The surface considered here is a mostly greasy patch on the Host cell division inhibitor Icd-like protein from Enterobacterales, built from strand residues and an adjoining loop. The sequence used may be one domain of the protein.

Target sequence: MSNITTAPQRFTFLFLAVVRANPQAHPHREQITAISEREARSLLAGRFVLVFAGRLPVLGEIHA

The strands contribute the target's L14, L16, V18, V49, V51 and A53, along with H28 and R29. The loop adds P23, Q24, H26 and P27. The patch therefore offers aliphatic side chains and prolines to cover, with histidines, an arginine and exposed backbone at its edge.

The binder is a nanobody of 114 residues, numbered sequentially.

Starting sequence: QVQLVESGGGLVQAEGSLRLSCLVSGDILSFAFIGWYRQAPGKQREFVARILGDGNIAYADSVRGRFTISKDNSKKTLYLQMGSLQPEDTAVYYCRLFDLNDYWGQGTQVTVSS

Here is the predicted structure of the unmutated complex.
Amino acid sequence: MSNITTAPQRFTFLFLAVVRANPQAHPHREQITAISEREARSLLAGRFVLVFAGRLPVLGEIHA
Amino acid sequence: QVQLVESGGGLVQAEGSLRLSCLVSGDILSFAFIGWYRQAPGKQREFVARILGDGNIAYADSVRGRFTISKDNSKKTLYLQMGSLQPEDTAVYYCRLFDLNDYWGQGTQVTVSS
């Protein structure tokens, strides 16, 4: 039984974020690891107004 | 290199109006946050207004209804229309662009005489 499914490349997504409860707060950086920007936003959007600022691949998750 | 240059400050009588401009030059990584702050003598710098990359706008309670923030992407210019000015609005006004880097302008003085 070799059901090897290569996991999709994950990225560390970087957002600028403003706490929804306090729109006067200074913007902060938030980061989260996900396979897509859509997934990353779904994990954070309840707490923050988010603006995408970048992504980096997660190193060390790729094995030969 | 990114630079922010404010203009439009000056001396104005109470109840007057003034329009500040902030010209953004250089390449920025994203349009994540752009806004206005101010610092009066002897006080800490305080938030005035900002626009997020998704278009969301917010104002400090002290200026809501009197000030309007806007931007013109084609001119790479941020504006602050200030109305019903009072002596307590006297401050140096700063433009701020915050994305992966935090950029500030040099400030423009607004003085409201009674």

All structures and all effects on binding described here come from calculation; none has been measured. For the starting sequence, the model gives no placement definite enough to read contacts from. Each trial is compared with the parent sequence, the best design so far.

### Trial 1: G55S + D99N

G55S lies in the binder's CDR2 and D99N in its CDR3. The predicted effect is positive, and both mutations enter the parent sequence. S55 makes no steady contact with the target, while N99 lightly touches the target's L16 and R29. With no clear starting pose, the contacts cannot show what changes. Removing the acid's charge may help the loop settle, but the two mutations are not separated.

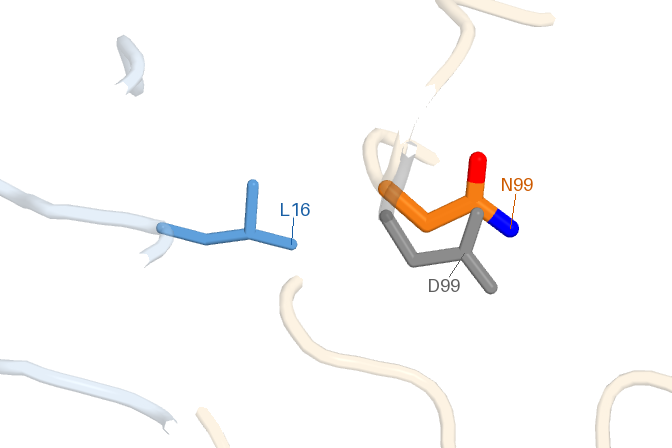
Close-up of D99N near the target's L16, with the old side chain gray, the new one orange and the target blue. The close-ups each come from a single predicted structure, whose polar contacts are dashed; only those that persist from model to model count as bonds in the text.

### Trial 2: F33R + A58F

F33R is in CDR1 and A58F in CDR2. Predicted affinity falls sharply, and the parent sequence stays as it is. In the parent, F33 lies against the target's V18 and P27, and A58 sits on P23. The double mutant has no definite placement. A likely reason is that R33 brings a charge to a spot where an aromatic ring covers greasy residues; the share due to F58 is unknown.

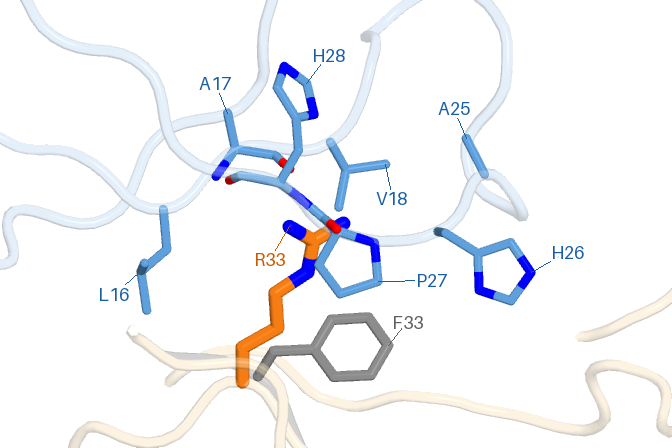
F33R laid onto the parent pose, with the target's V18, P27 and neighboring residues drawn.

### Trial 3: N99T + N101G

Both mutations fall in CDR3. The calculation sees essentially no change, and neither is carried forward. T99 forms a backbone hydrogen bond to the target's R29, where N99 has only light contact with L16 and R29. G101 keeps the slight touch on R29 that N101 has. Since the new bond at 99 comes from the backbone, the small side chain there may matter little.

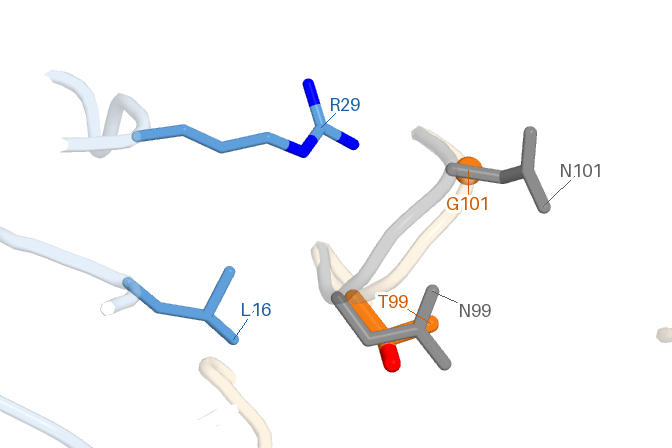
Close-up of N99T and N101G beside the target's L16 and R29.

### Trial 4: N99D + L100I

These neighbors also sit in CDR3. The pair is strongly disfavored by the calculation, so the parent sequence is kept. There, N99 grazes the target's L16 and R29, and L100 holds R29 through a backbone hydrogen bond. The variant yields no clear pose. Charge alone does not account for this, since an acid near R29 would ordinarily be welcome.

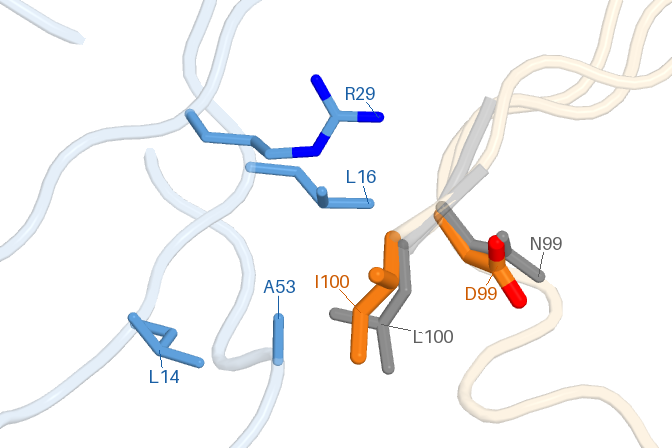
Close-up of N99D and L100I, with the target's L14, L16, R29 and A53 drawn.

### Trial 5: A58L + F98S

A58L is in CDR2 and F98S in CDR3. The predicted effect is negative, and the mutations are dropped. L58 gains ground, covering the target's Q24 as well as P23. F98, however, spans L16, P27, H28 and R29, whereas S98 only brushes L16 and H26, and the binder's R96 loses its contact with P27. Serine is probably too small and polar to replace the ring's coverage.

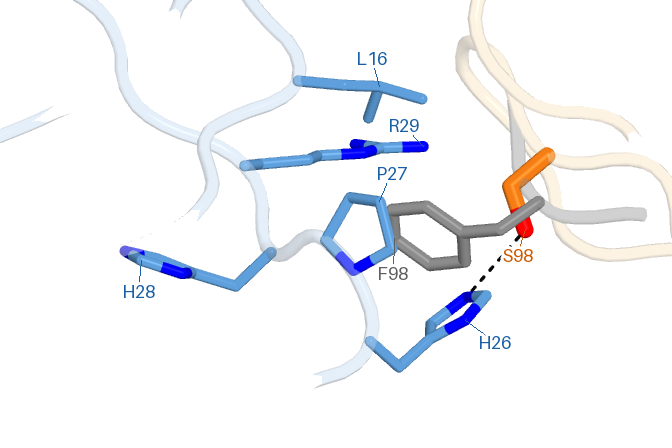
Close-up of F98S beside the target's L16, H26, P27, H28 and R29.

### Trial 6: I28T + N99D

I28T is in CDR1 and N99D in CDR3. Predicted affinity is about level, and the parent sequence does not change. Neither I28 nor T28 has a steady target contact. D99 still grazes the target's L16 but no longer touches R29. Because N99D is tolerated in this company, L100I may be the more damaging half of trial 4, although T28 could also be compensating here.

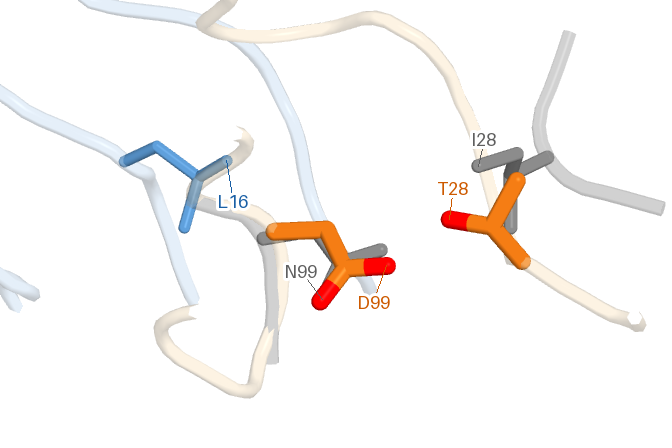
Close-up of N99D and I28T, with the target's L16 drawn.

### Trial 7: R50E + L100M

R50E is in CDR2 and L100M in CDR3. Predicted affinity drops by a large margin, and both mutations are left out. In the parent, the R50 side chain hydrogen-bonds to the backbone of the target's P23, while L100 uses its own backbone to bond R29. No reliable pose emerges for the variant. Reversing the charge at 50 plausibly disrupts the P23 contact, but L100M may share the blame.

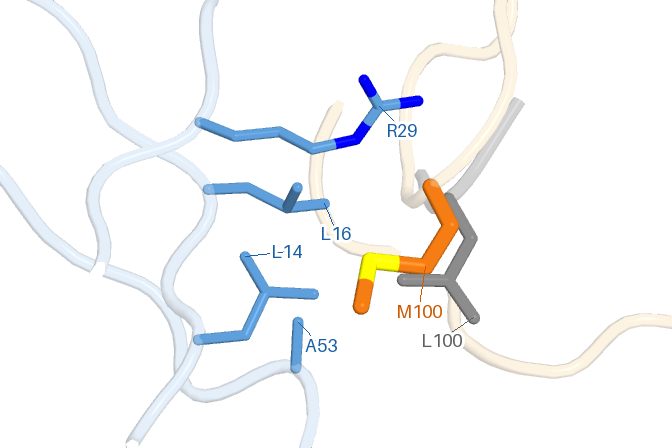
L100M laid onto the parent pose, with the target's L14, L16, R29 and A53 drawn.

### Trial 8: F31Q + I34V

Both mutations belong to CDR1. The calculation favors the pair, which joins the parent sequence. F31 has no steady contact with the target, but Q31 rests against V51. Residue 34 stays clear of the target as either isoleucine or valine. Glutamine's longer, flexible side chain may suit this spot better than a rigid ring, though I34V could contribute indirectly.

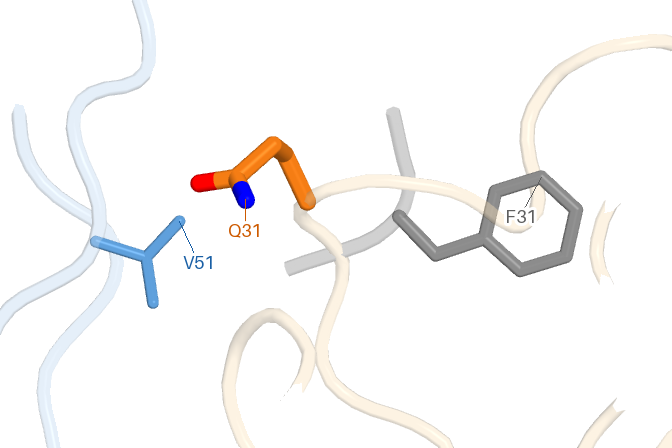
Close-up of F31Q near the target's V51.

### Trial 9: Q31F + L52I

Q31F in CDR1 restores the starting residue, and L52I is in CDR2. The predicted effect is strongly negative, and the parent sequence stands. F31 loses the contact with the target's V51, while I52 still covers V18, V49 and V51 as L52 does. Elsewhere, A32 gains V51, but A58 leaves P23 and F98 leaves R29. The contacts at 52 do not explain the fall; the shifts around it suggest a less favorable overall fit.

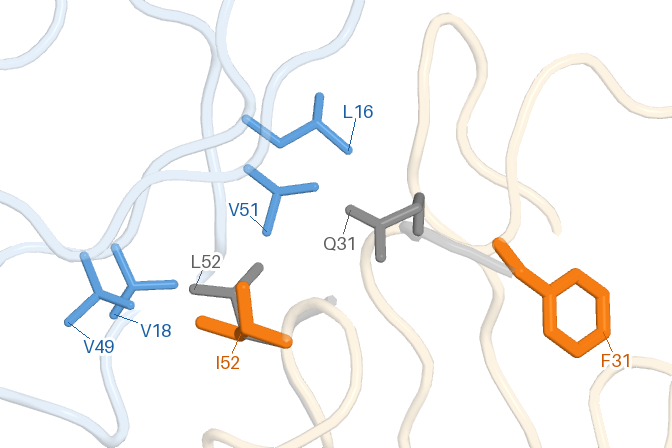
Close-up of Q31F and L52I beside the target's L16, V18, V49 and V51.

### Trial 10: N56R + R96Y

N56R is in CDR2 and R96Y in CDR3. The pair is heavily disfavored, and neither mutation is kept. Y96 retains the hydrogen bond to the target's H26 and the contact with P27, and also covers H26. R56, by contrast, gives up N56's contact with V49 and lies near the target's R20. F33 gains L16, A17 and V51, but Y37 loses H26, L52 loses V51 and F98 loses R29. Repulsion between like charges at R56 and R20 is a plausible cost.

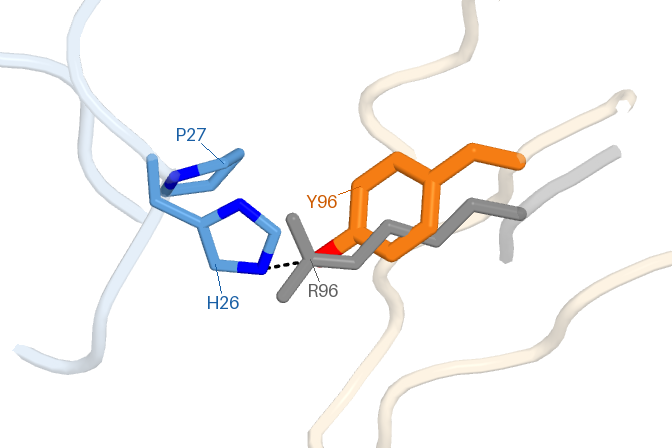
Close-up of R96Y beside the target's H26 and P27.

### Trial 11: A32H + Y59D

A32H is in CDR1 and Y59D in CDR2. Predicted affinity falls steeply, so the parent sequence remains. Yet the listed contacts hardly move: residue 32 grazes the target's L16 before and after, and residue 59 keeps its backbone hydrogen bond to Q24. These contacts do not explain the result.

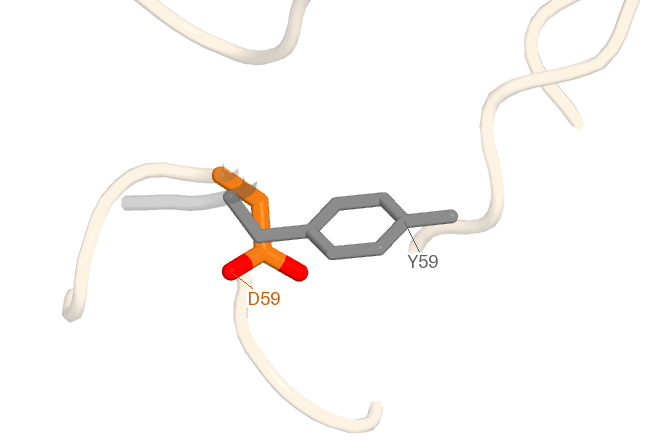
Close-up of Y59D, with no target residue near enough to be drawn.

### Trial 12: Q31L + R96I

Q31L is in CDR1 and R96I in CDR3. The calculation turns strongly against the pair, which is discarded. In the parent, Q31 lies on the target's V51, and R96 hydrogen-bonds to H26 while covering P27. The variant has no dependable pose. Isoleucine's side chain cannot form a hydrogen bond to H26, a likely handicap, though Q31L is not tested separately.

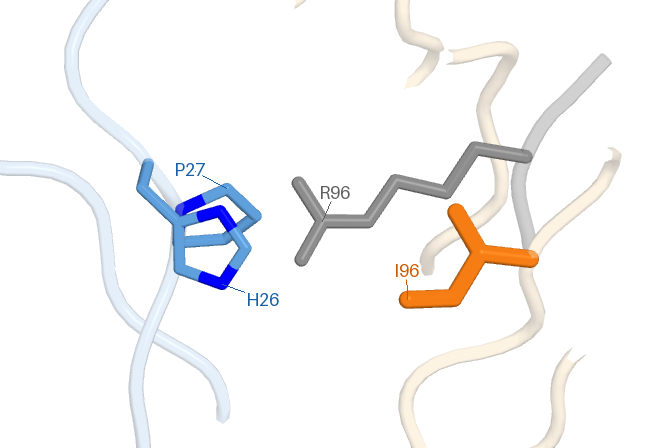
Close-up of R96I beside the target's H26 and P27.

### Trial 13: R50V + G53Y

Both mutations are in CDR2. The predicted effect is negative and large, leaving the parent sequence intact. R50 starts with its side-chain hydrogen bond to the backbone of the target's P23, and G53 with a light touch on V51. The double mutant cannot be placed with any certainty. Valine has no polar group to renew the bond to P23, which may be part of the reason; the added bulk of Y53 may be another.

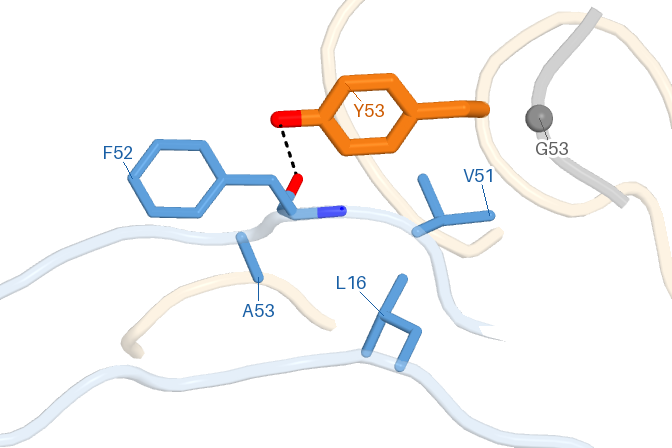
Close-up of G53Y near the target's L16, V51, F52 and A53.

### Trial 14: I28T + Y59S

I28T is in CDR1 and Y59S in CDR2. Predicted affinity rises, and both mutations are carried forward. Residue 28 again has no steady contact in either form. Y59 has a backbone hydrogen bond to the target's Q24, while S59 has no steady contact at all. The gain therefore comes despite a lost bond, and the contacts do not explain it.

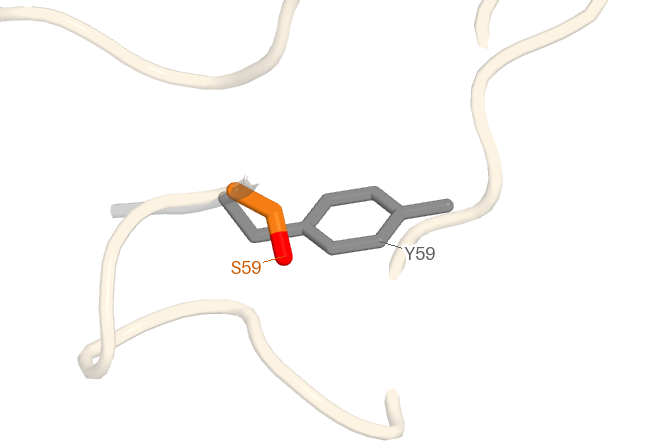
Close-up of Y59S, with no target residue near enough to be drawn.

### Trial 15: G53W + N99F

G53W is in CDR2 and N99F in CDR3. The pair is strongly disfavored by the calculation and goes no further. In the current parent, G53 slightly touches the target's V51, and N99 makes a backbone hydrogen bond to R29. The variant has no well-defined pose. Two large aromatic side chains replacing small ones may simply not fit, but the effects cannot be divided.

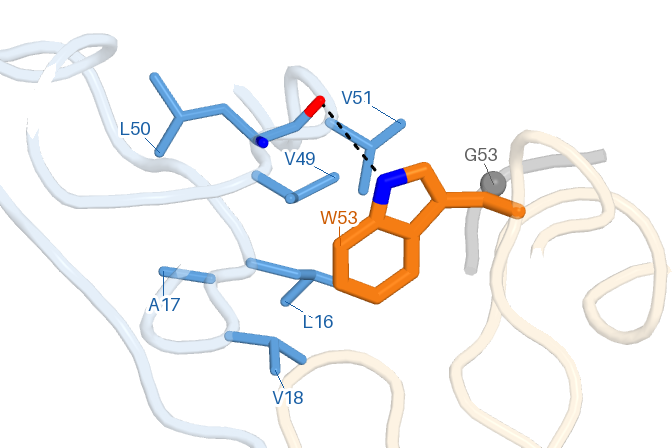
Close-up of G53W with the target's L16, V18, V49, V51 and neighboring residues.

### Trial 16: R96K + L100S

Both mutations are in CDR3. Predicted affinity drops greatly, and the parent sequence is retained. K96 preserves the hydrogen bond to the target's H26 and the contact with P27. L100 lightly touches L14, R29 and A53, whereas S100 reaches only R29. Losing a greasy side chain near L14 and A53 may hurt, although R96K could still carry a hidden cost.

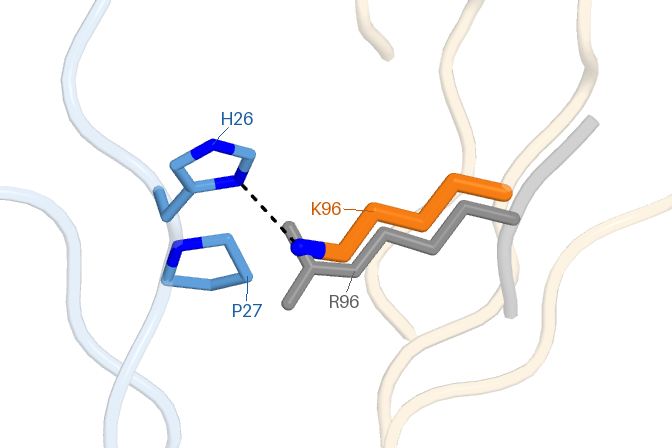
Close-up of R96K beside the target's H26 and P27.

### Trial 17: Q31V + F98W

Q31V is in CDR1 and F98W in CDR3. The predicted effect is negative, and neither mutation is adopted. V31 keeps light contact with the target's L16 and V51 and adds F52 and A53. W98 covers the same L16, P27, H28 and R29 as F98. N56 also gains V49, and L100 settles on L16 and R29. More contact thus accompanies a poorer prediction; tryptophan's extra size may impose a strain that contacts do not reveal.

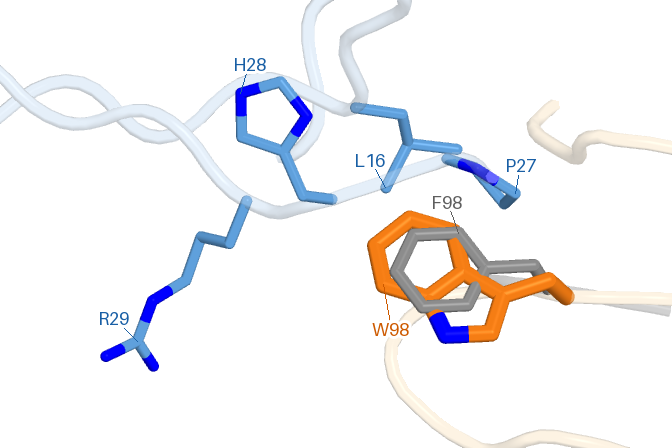
Close-up of F98W beside the target's L16, P27, H28 and R29.

### Trial 18: Q31F + N99D

Q31F is in CDR1 and N99D in CDR3. The calculation strongly disfavors the pair, and the parent sequence is unchanged. F31 loses the light contacts Q31 has with the target's L16 and V51. D99 still grazes L16 and R29 but no longer makes the backbone hydrogen bond to R29. That missing bond may contribute, as may the return of phenylalanine at 31.

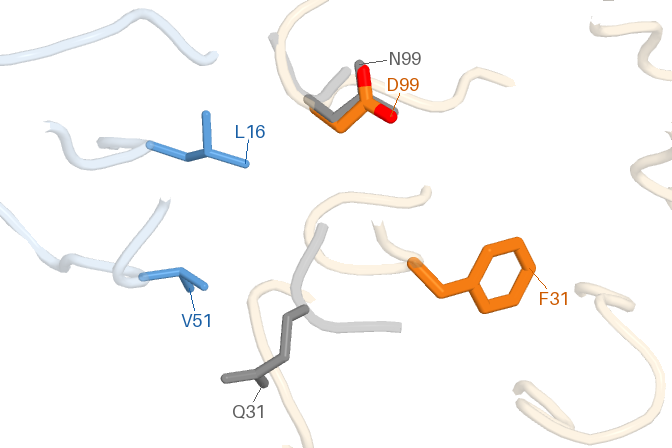
Close-up of Q31F and N99D near the target's L16 and V51.

### The final design

The best design overall is the parent sequence from trial 14, which carries I28T, F31Q, I34V, G55S, Y59S and D99N. Its predicted affinity is far better than that of the starting sequence, and its modelled interface is well defined.

Final sequence: QVQLVESGGGLVQAEGSLRLSCLVSGDTLSQAFVGWYRQAPGKQREFVARILGDSNIASADSVRGRFTISKDNSKKTLYLQMGSLQPEDTAVYYCRLFNLNDYWGQGTQVTVSS

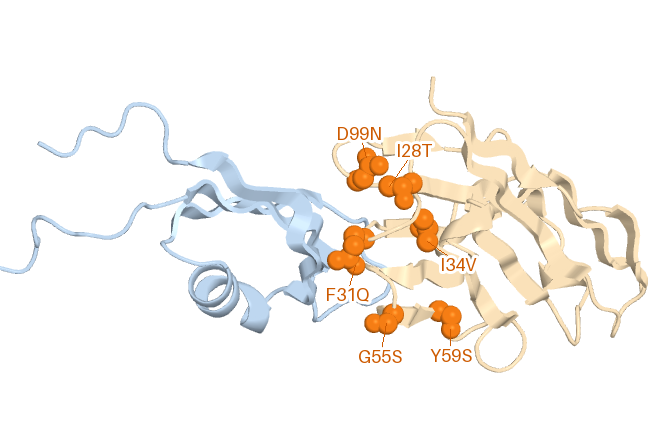
The whole final complex, with the target pale blue, the binder pale orange and the side chains that differ from the start shown as orange spheres.

### What this target wants from a binder

The predictions favor greasy side chains over the target's strands and prolines. F33 covers V18 and P27, L52 covers V18, V49 and V51, and F98 spans L16, P27, H28 and R29. At 98, both a small polar residue and a larger aromatic one accompany poorer predictions, so phenylalanine looks the best size, though each was tested with a partner. A58 suits P23; larger residues there also appear only in disfavored pairs. Y37 and F47 add contacts with H26 and Q24, but neither is varied.

At the polar edge, R96 pairs a hydrogen bond to H26 with cover over P27. Tyrosine, isoleucine and lysine all appear in strongly disfavored pairs, even where the contacts survive. R50 seems worth keeping for its reach to the backbone of P23. Position 99 meets R29 through its backbone; asparagine is the safe choice, while aspartate gives mixed results. Leucine at 100 is favored over every alternative tried, again only in pairs.

Glutamine is the preferred residue at 31, and small residues are preferred at 53. Added positive charge near R20 is best avoided. Finally, the gains involving positions 28, 34, 55 and 59 show that residues without steady target contact can accompany better predictions, so contact counting alone is a poor guide.